# Substitutions in a minibinder against a Xylella fastidiosa phage-related tail protein

The target is a phage-related tail protein from Xylella fastidiosa.

Target sequence, possibly a single domain: MSLHTYLTRHGDTVDWLAWKYYARTDATIISAIYEANHGLAAWGPVLPEGIAITLPDPVATPRTIPGVTLWE

Starting binder sequence: SNAELYELYRRIFKKYGYSKAQAIEFVIANLLKRGVLPKKTVEKIVKALKENPGDEGIEKMKKIFKENGIDVDELEKIHATILMIYEAFIKALQ

Backbone model:
């Protein structure tokens, strides 16, 4: 499995990252990004510079148990 | 679907207690990163939204987009997430 790490810059959002790397911004890919990066939401809706983001497999399916564990 | 995405962001915003200022920053960051608007144009949008909460601010934002050659209805089809998050945020400001 090839995992990509992206180092954030000031003003990045998970929404923009999803669009940039996956050409989509649906709940599935947004959830997948938050699940791959536990605690990411605690930084706020706009990310500071210097956060290492793990970009999950573009075909990965997020967990199907909504609201329980996806981003904690 | 757009409804699922809206609920996802709503839950995140509620769970982490994001402020109205942080939600405004989120919309601005997405407008700046996507759509490639000049910084001065983004600043006009910010001013319009802060001075005109609710539907009036949205209409002024759409007017500013149109003045810059961007059809908001077309933008909505491509970047519905941004506008949908903004609508949820505007309602939260009220």
């Amino acid at each position: 499995m090839s995992l990509h790490t992206y180092l954030t810059r000031h003003g990045d959002t998970v929404d923009w990252l999803a669009w940039k790397y996956y050409a989509r911004t649906d709940a599935t890919i947004i959830s997948a990004i938050y699940e791959a990066n536990h605690g990411l939401a605690a930084w706020g809706p706009v990310l500071p510079e210097g956060i290492a983001i793990t970009l999950p497999d573009p075909v990965a399916t997020p967990r199907t148990i909504p609201g329980v564990t996806l981003w904690e | 679907s757009n409804a699922e995405l809206y609920e996802l962001y709503r839950r995140i915003f509620k769970k982490y207690g994001y402020s109205k200022a942080q939600a405004i920053e989120f919309v601005i960051a997405n407008l700046l990163k996507r759509g490639v608007l000049p910084k001065k144009t983004v600043e006009k949008i910010v001013k319009a939204l802060k001075e005109n909460p609710g539907d009036e601010g949205i209409e002024k934002m759409k007017k500013i987009f149109k003045e810059n050659g961007i059809d908001v209805d077309e933008l909505e089809k491509i970047h519905a997430t941004i506008l949908m998050i903004y609508e949820a945020f505007i309602k939260a400001l009220q």

All structures and binding outcomes described here come from computation, not measurement.

## 1. Leu5Ala and Tyr18Trp

The binder mutant carrying Leu5Ala and Tyr18Trp is predicted to bind much more weakly than the starting design, which remains the current lead. Originally, Leu5 in helix 1 rests against target Ala27 and Ile30, while Tyr18 in the following loop hydrogen-bonds to the backbone of target Ala41 and lies against target Gly44 and Pro45. The mutant has no reliable binding pose. Alanine offers less nonpolar surface, and tryptophan is bulkier than tyrosine and lacks its hydroxyl, so either substitution could be responsible.

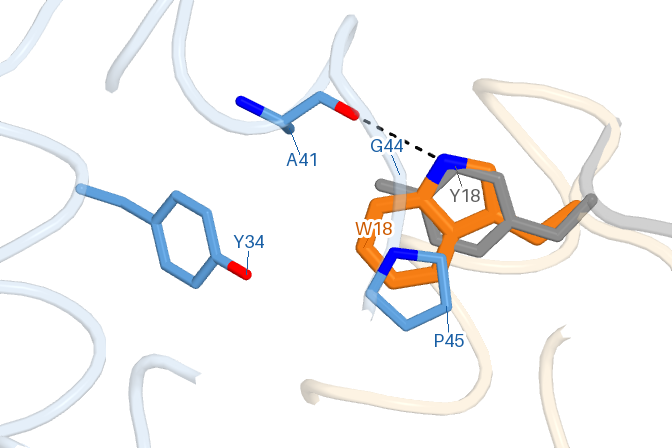
Binder Tyr18Trp with target Tyr34, Ala41, Gly44 and Pro45, showing the old side chain in gray, the new one in orange and target residues in blue. Throughout, dashed lines are the polar contacts of just the one model drawn; the description keeps to bonds found in a majority of the models.

## 2. Ile12Thr and Tyr18Leu

Combining Ile12Thr with Tyr18Leu is predicted to be severely damaging, and the pair is dropped. In the current lead, Ile12 of helix 1 touches the aromatic target residue Tyr34. Threonine is smaller and more polar, and leucine at binder position 18 cannot make the side-chain hydrogen bond to target Ala41. Both losses may matter, but the mutant cannot be placed on the target with confidence.

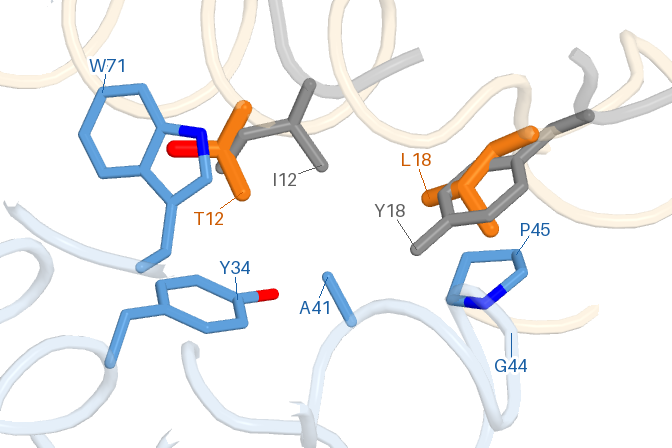
Binder Tyr18Leu and Ile12Thr, overlaid on the earlier pose, with target Tyr34, Ala41, Gly44, Pro45 and Trp71.

## 3. Glu25Met and Asn30Tyr

With Glu25Met and Asn30Tyr, both in helix 2, the binder is predicted to bind far more weakly, so the current lead stands. Binder Glu25 only grazes target Val46, whereas binder Asn30 sits against target Thr13 and hydrogen-bonds to it. No dependable pose emerges for the mutant. A large ring may fit poorly where a small amide sits, although the methionine's effect cannot be separated out.

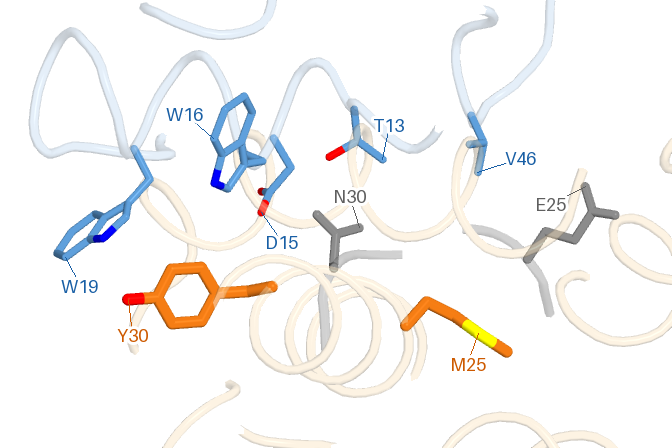
Binder Asn30Tyr and Glu25Met, overlaid on the earlier pose, with target Thr13, Asp15, Trp16, Trp19 and Val46.

## 4. Glu74Lys and Thr81Asn

The pairing of Glu74Lys and Thr81Asn is predicted to be advantageous, and this mutant becomes the current lead. In binder helix 5, Asn81 preserves threonine's hydrogen bond to target Thr25. Binder loop position 74 reverses its charge but has no stable target contact in either form. Elsewhere, binder Asn30 loses its packing against target Thr13, though not the hydrogen bond, and binder Arg34 loses its packing against target Trp19. These contacts do not explain the gain.

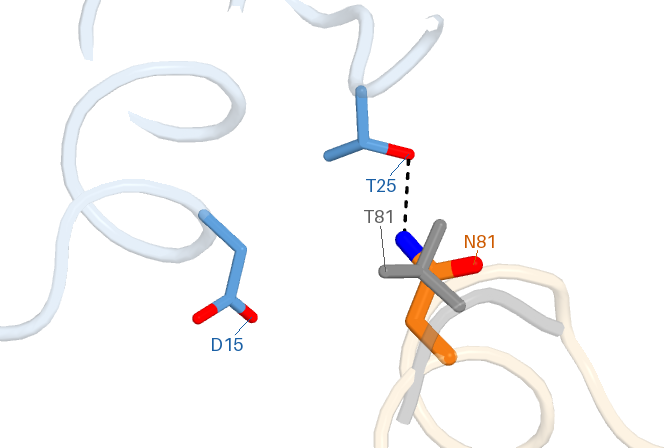
Binder Thr81Asn with target Asp15 and Thr25.

## 5. Lys77Glu and Gln94Ala

Lys77Glu with Gln94Ala is predicted to be tolerated, leaving binding about the same, and neither is carried forward. Binder Lys77 in helix 5 brushes target Thr25, and the glutamate makes only glancing contact with target Trp19, Thr25 and Asp26. The binder's last residue, 94, has no lasting contact before or after. Such peripheral positions plausibly have little influence.

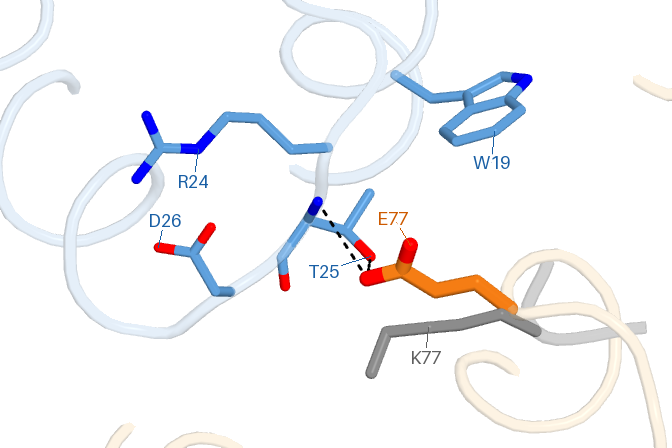
Binder Lys77Glu with target Trp19, Arg24, Thr25 and Asp26.

## 6. Tyr18Arg and Asn30Ser

Introducing Tyr18Arg and Asn30Ser is predicted to be highly damaging, and the current lead is kept. Both original residues make hydrogen bonds, binder Tyr18 to target Ala41 and binder Asn30 to target Thr13. Flexible, charged arginine is probably a poor replacement for a ring lying against target Gly44 and Pro45, and serine may be too short to stand in for asparagine. The mutant's pose is too uncertain to check either idea.

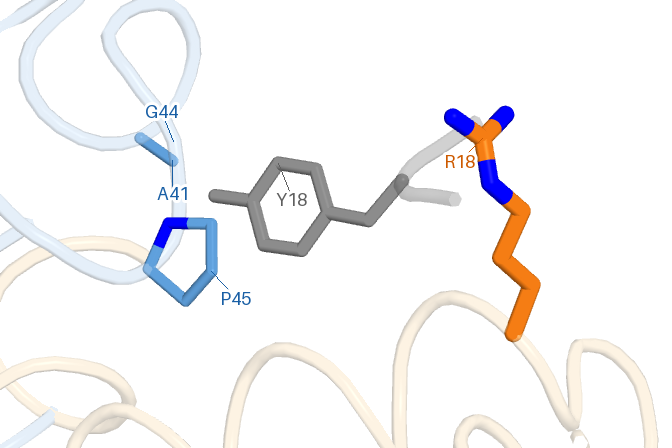
Binder Tyr18Arg, overlaid on the earlier pose, with target Ala41, Gly44 and Pro45.

## 7. Tyr16Leu and Tyr18Met

The Tyr16Leu and Tyr18Met mutant is predicted to bind much more weakly and is set aside. In the current lead, Tyr16 of helix 1 covers target Ala41 and Ala42, beside the patch held by binder Tyr18. The replacements are hydrophobic, yet no convincing complex is found. This suggests that nonpolar character alone is insufficient here, and that ring shape or the hydrogen bond to the target backbone matters.

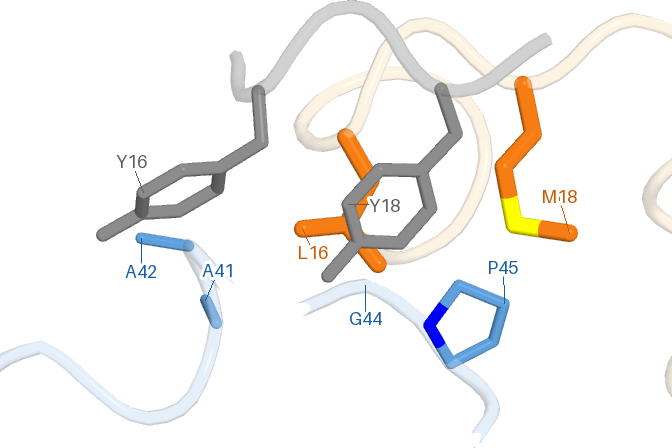
Binder Tyr16Leu and Tyr18Met with target Ala41, Ala42, Gly44 and Pro45.

## 8. Ala29Gly and Phe89Leu

Together, Ala29Gly and Phe89Leu are predicted to be severely damaging, and neither is retained. Binder Ala29 in helix 2 nestles against target Gly11 and Val46, and binder Phe89 in helix 5 meets target Pro45. The mutant lacks a trustworthy pose. Glycine removes a methyl group and tends to destabilize helices, while leucine has less reach than phenylalanine, so both could loosen the fit against these target loops.

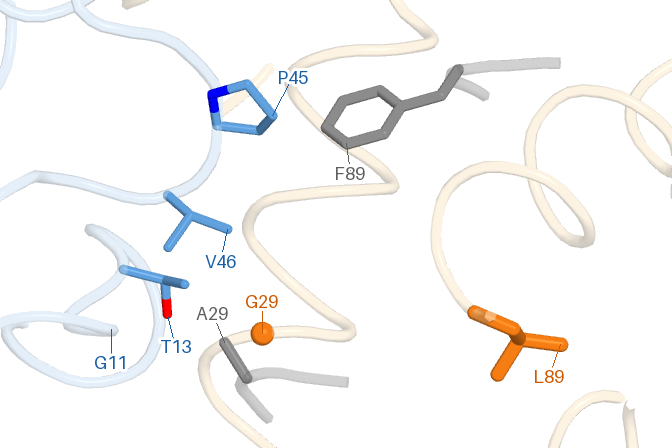
Binder Ala29Gly and Phe89Leu, overlaid on the earlier pose, with target Gly11, Thr13, Pro45 and Val46.

## 9. Leu8Val and Ala29Ser

The combination of Leu8Val and Ala29Ser is predicted to be tolerated but brings no clear gain, so the current lead is unchanged. In binder helix 1, Leu8 touches target Ala27 and Ile30, and the shorter valine reaches only the alanine. Binder Ser29 keeps the contacts with target Gly11 and Val46. Both positions appear to accept modest changes.

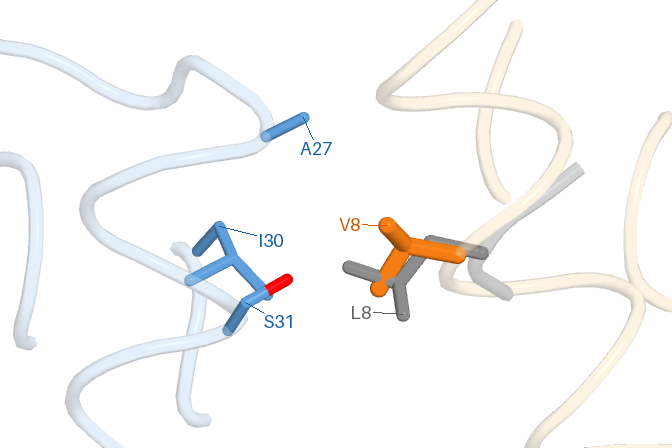
Binder Leu8Val with target Ala27, Ile30 and Ser31.

## 10. Ile28Lys and Thr41Asp

A mutant bearing Ile28Lys and Thr41Asp is predicted to bind more tightly and takes over as the current lead. Neither binder position, in helices 2 and 3 respectively, contacts the target consistently before or after. However, binder Asn30 gains a hydrogen bond to target Asp15, while binder Leu5 loses its contact with target Ile30. A small shift in how the binder sits may underlie the benefit, which cannot be assigned to either substitution alone.

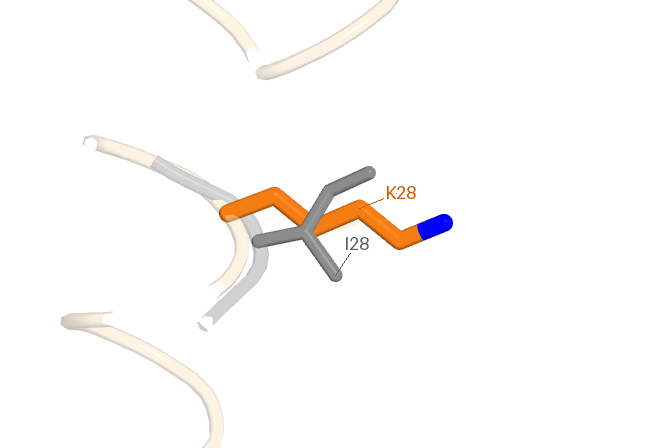
Binder Ile28Lys, with no target residue near enough to be drawn.

## 11. Leu5Ile and Lys15Ser

Leu5Ile and Lys15Ser, both in binder helix 1, are predicted to be damaging as a pair and are not adopted. The leucine contacts target Ala27, and the isoleucine adds target Asp26. Binder position 15 has no persistent contact in either the current lead or the mutant. Further away, the hydrogen bond between binder Asn81 and target Thr25 disappears, which may account for the decline.

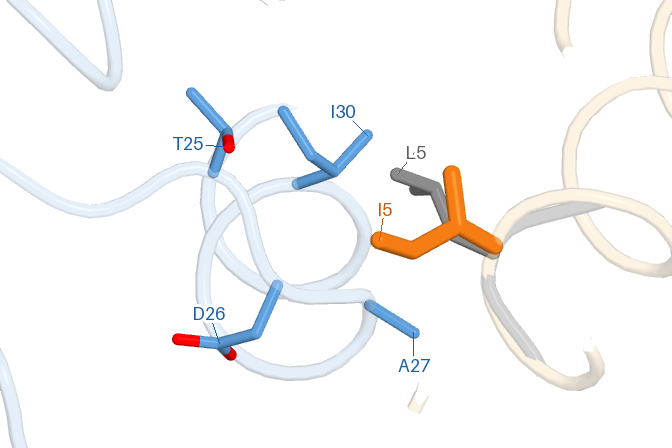
Binder Leu5Ile with target Thr25, Asp26, Ala27 and Ile30.

## 12. Lys33Arg and Phe89Leu

With Lys33Arg and Phe89Leu, the binder is predicted to bind more weakly, leaving the current lead in place. In binder helix 2, Arg33 keeps lysine's salt bridge to target Asp12 and its contact with target Trp16, but not that with target Gly11. Binder Leu89 no longer holds target Pro45, although binder Phe13 now touches it. Phe89Leu also occurs in mutant 8, which hints that the ring is useful, but neither mutant isolates it.

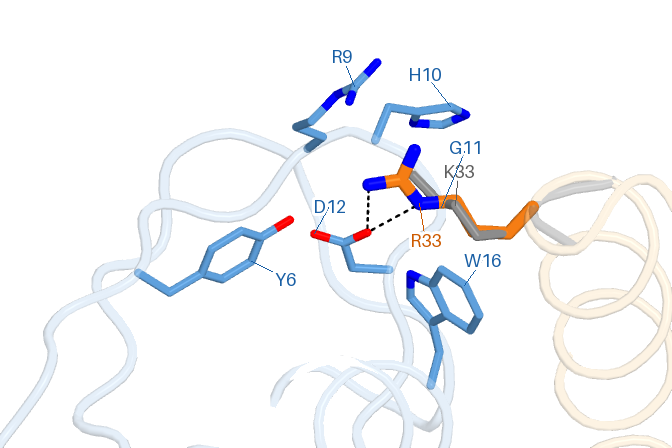
Binder Lys33Arg with target Tyr6, Arg9, His10, Gly11, Asp12 and Trp16.

## 13. Leu75Lys and Glu76Asn

The adjacent substitutions Leu75Lys and Glu76Asn are predicted to be advantageous together, and both pass into the current lead. They lie in the binder loop before helix 5, where neither the old nor the new side chains engage the target steadily. Binder Leu5 regains its contact with target Ile30. An indirect effect of loop shape or charge is possible, but the contacts offer little explanation.

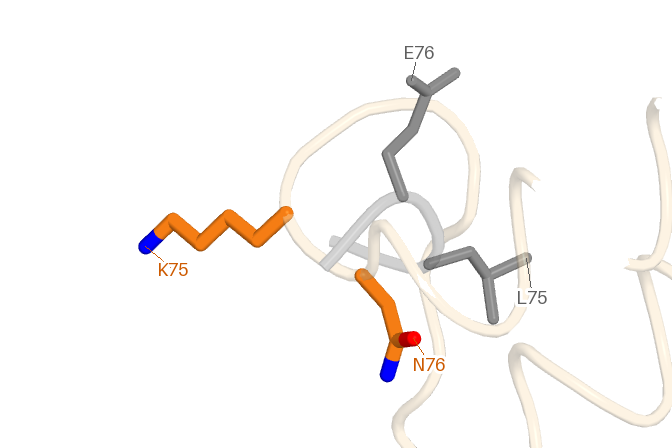
Binder Leu75Lys and Glu76Asn, with the old binder overlaid on the new pose and no target residue near enough to be drawn.

## 14. Tyr18Gln and Lys33Glu

Pairing Tyr18Gln with Lys33Glu is predicted to be strongly damaging, and the mutant is discarded. Binder Gln18 loses the backbone hydrogen bond and merely skims target Ala41, Ala42, Gly44 and Pro45. Binder Glu33 gives up the contact with target Trp16 and the salt bridge to target Asp12, which probably repels it. New contacts, from binder Leu8 and Arg11 to target Trp71 and from binder Phe13 to target Pro45, apparently cannot compensate.

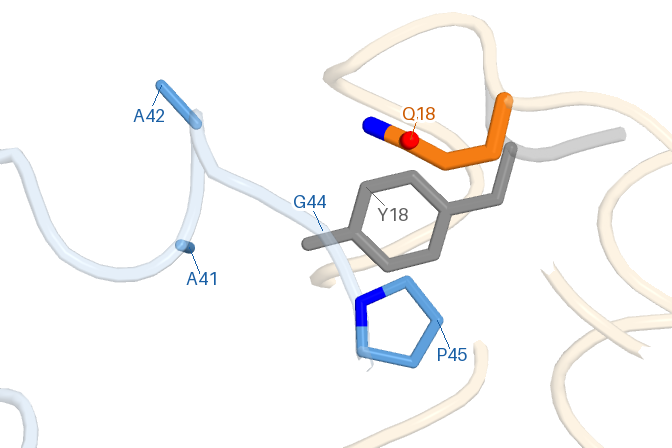
Binder Tyr18Gln with target Ala41, Ala42, Gly44 and Pro45.

## 15. Gln22Met and Lys33Tyr

The helix 2 mutant with Gln22Met and Lys33Tyr is predicted to bind more weakly and is not kept. Binder Met22 lies against target Pro45, as the glutamine does. Binder Tyr33 leaves target Asp12 and Trp16 for target His10 and Gly11, hydrogen-bonding to the histidine. Binder Asn30 also loses its hydrogen bond to target Asp15. The new contacts seem a poor exchange for the interactions with these aspartates.

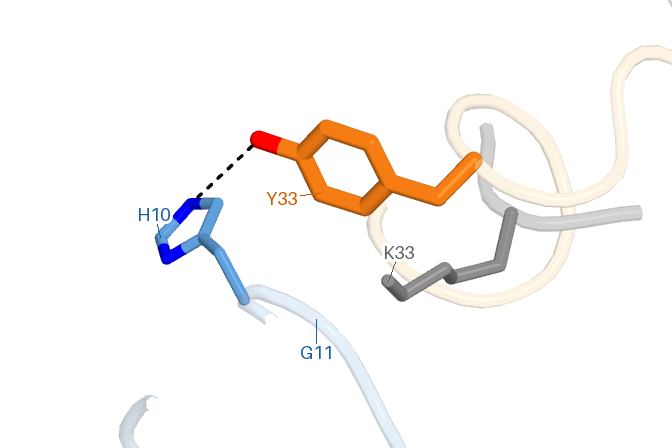
Binder Lys33Tyr with target His10 and Gly11, the old binder overlaid on the new pose.

## 16. Asn30Ile and Ile82Leu

Asn30Ile with Ile82Leu is predicted to be very damaging, so the current lead stays. The new isoleucine touches target Thr13 but cannot make asparagine's hydrogen bonds to target Thr13 and Asp15, and the salt bridge from binder Arg34 to that aspartate also disappears. In binder helix 5, position 82 loses a faint contact with the same residue. Although binder Phe26 gains contact with target Val46, depriving a carboxylate of its polar partners is probably costly.

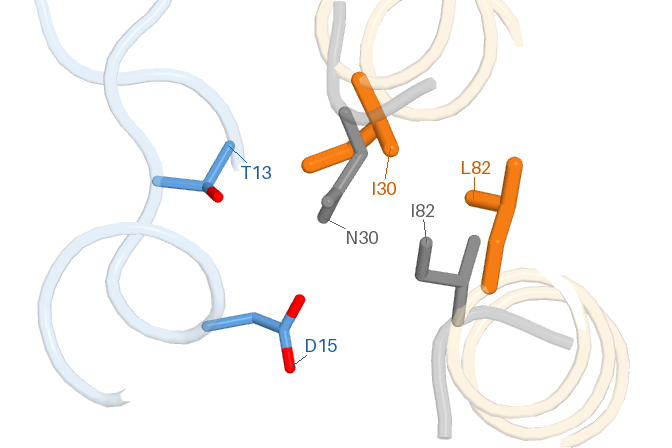
Binder Asn30Ile and Ile82Leu with target Thr13 and Asp15.

## 17. Leu8Tyr and Ile82Tyr

Carrying Leu8Tyr and Ile82Tyr, the binder is predicted to bind far more weakly, and both substitutions are dropped. Binder Leu8 touches target Ala27, Ile30 and Ser31, whereas the tyrosine trades target Ala27 for target Tyr34. Binder position 82 stays in marginal contact with target Asp15, but binder Asn30 loses its hydrogen bond to that aspartate and binder Ile85 its packing there. Binder Asn30 now presses against target Thr13, and binder Arg34 shifts from target Trp16 to Trp19. The added bulk may disturb the fit around the aspartate.

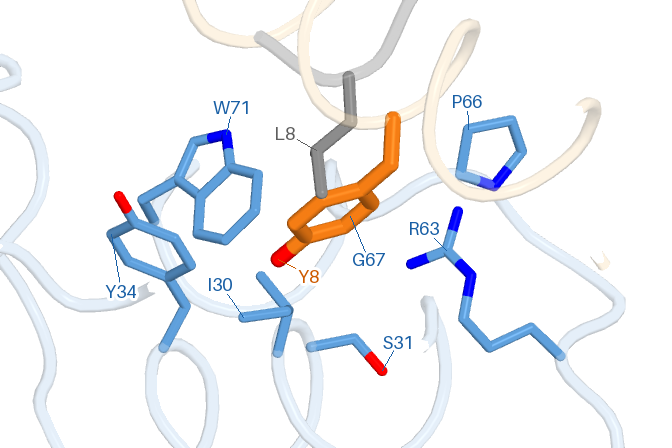
Binder Leu8Tyr with target residues including Ile30, Ser31, Tyr34 and Trp71.

## The final design and what the predictions favor

Mutant 13 is the best design overall and is predicted to bind much more tightly than the starting binder. It carries Ile28Lys, Thr41Asp, Glu74Lys, Leu75Lys, Glu76Asn and Thr81Asn.

Final binder sequence: SNAELYELYRRIFKKYGYSKAQAIEFVKANLLKRGVLPKKDVEKIVKALKENPGDEGIEKMKKIFKENGIDVDKKNKIHANILMIYEAFIKALQ

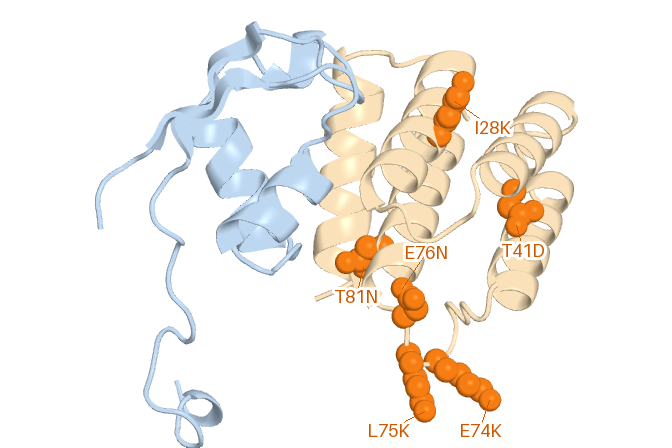
The final complex, with the target in pale blue, the binder in pale orange and side chains that differ from the start as orange spheres.

The predictions favor preserving the central contacts and placing polar or charged residues outside them. Of the retained substitutions, only Thr81Asn touches the target steadily. Because all substitutions come in pairs, preferences at single positions are inferences.

Around target Ala41 to Pro45, the predictions favor aromatic binder residues: Tyr18 with its backbone hydrogen bond, Tyr16 and Phe89. Binder Gln22 and Phe26 also adjoin target Pro45. Target Asp12, Thr13 and Asp15 are best matched by a small amide at binder position 30 and positive charges at 33 and 34. Binder Leu5, Leu8, Tyr9 and Ile12 supply a largely nonpolar face for the target helix spanning Ala27 to Tyr34. Binder position 29 suits alanine or serine, and position 81 a hydrogen-bond partner for target Thr25.

On the binder, the predictions disfavor replacing Tyr18 or Asn30, removing the positive charge at 33, and the paired changes that shrink residues 29 and 89 or put tyrosines at 8 and 82.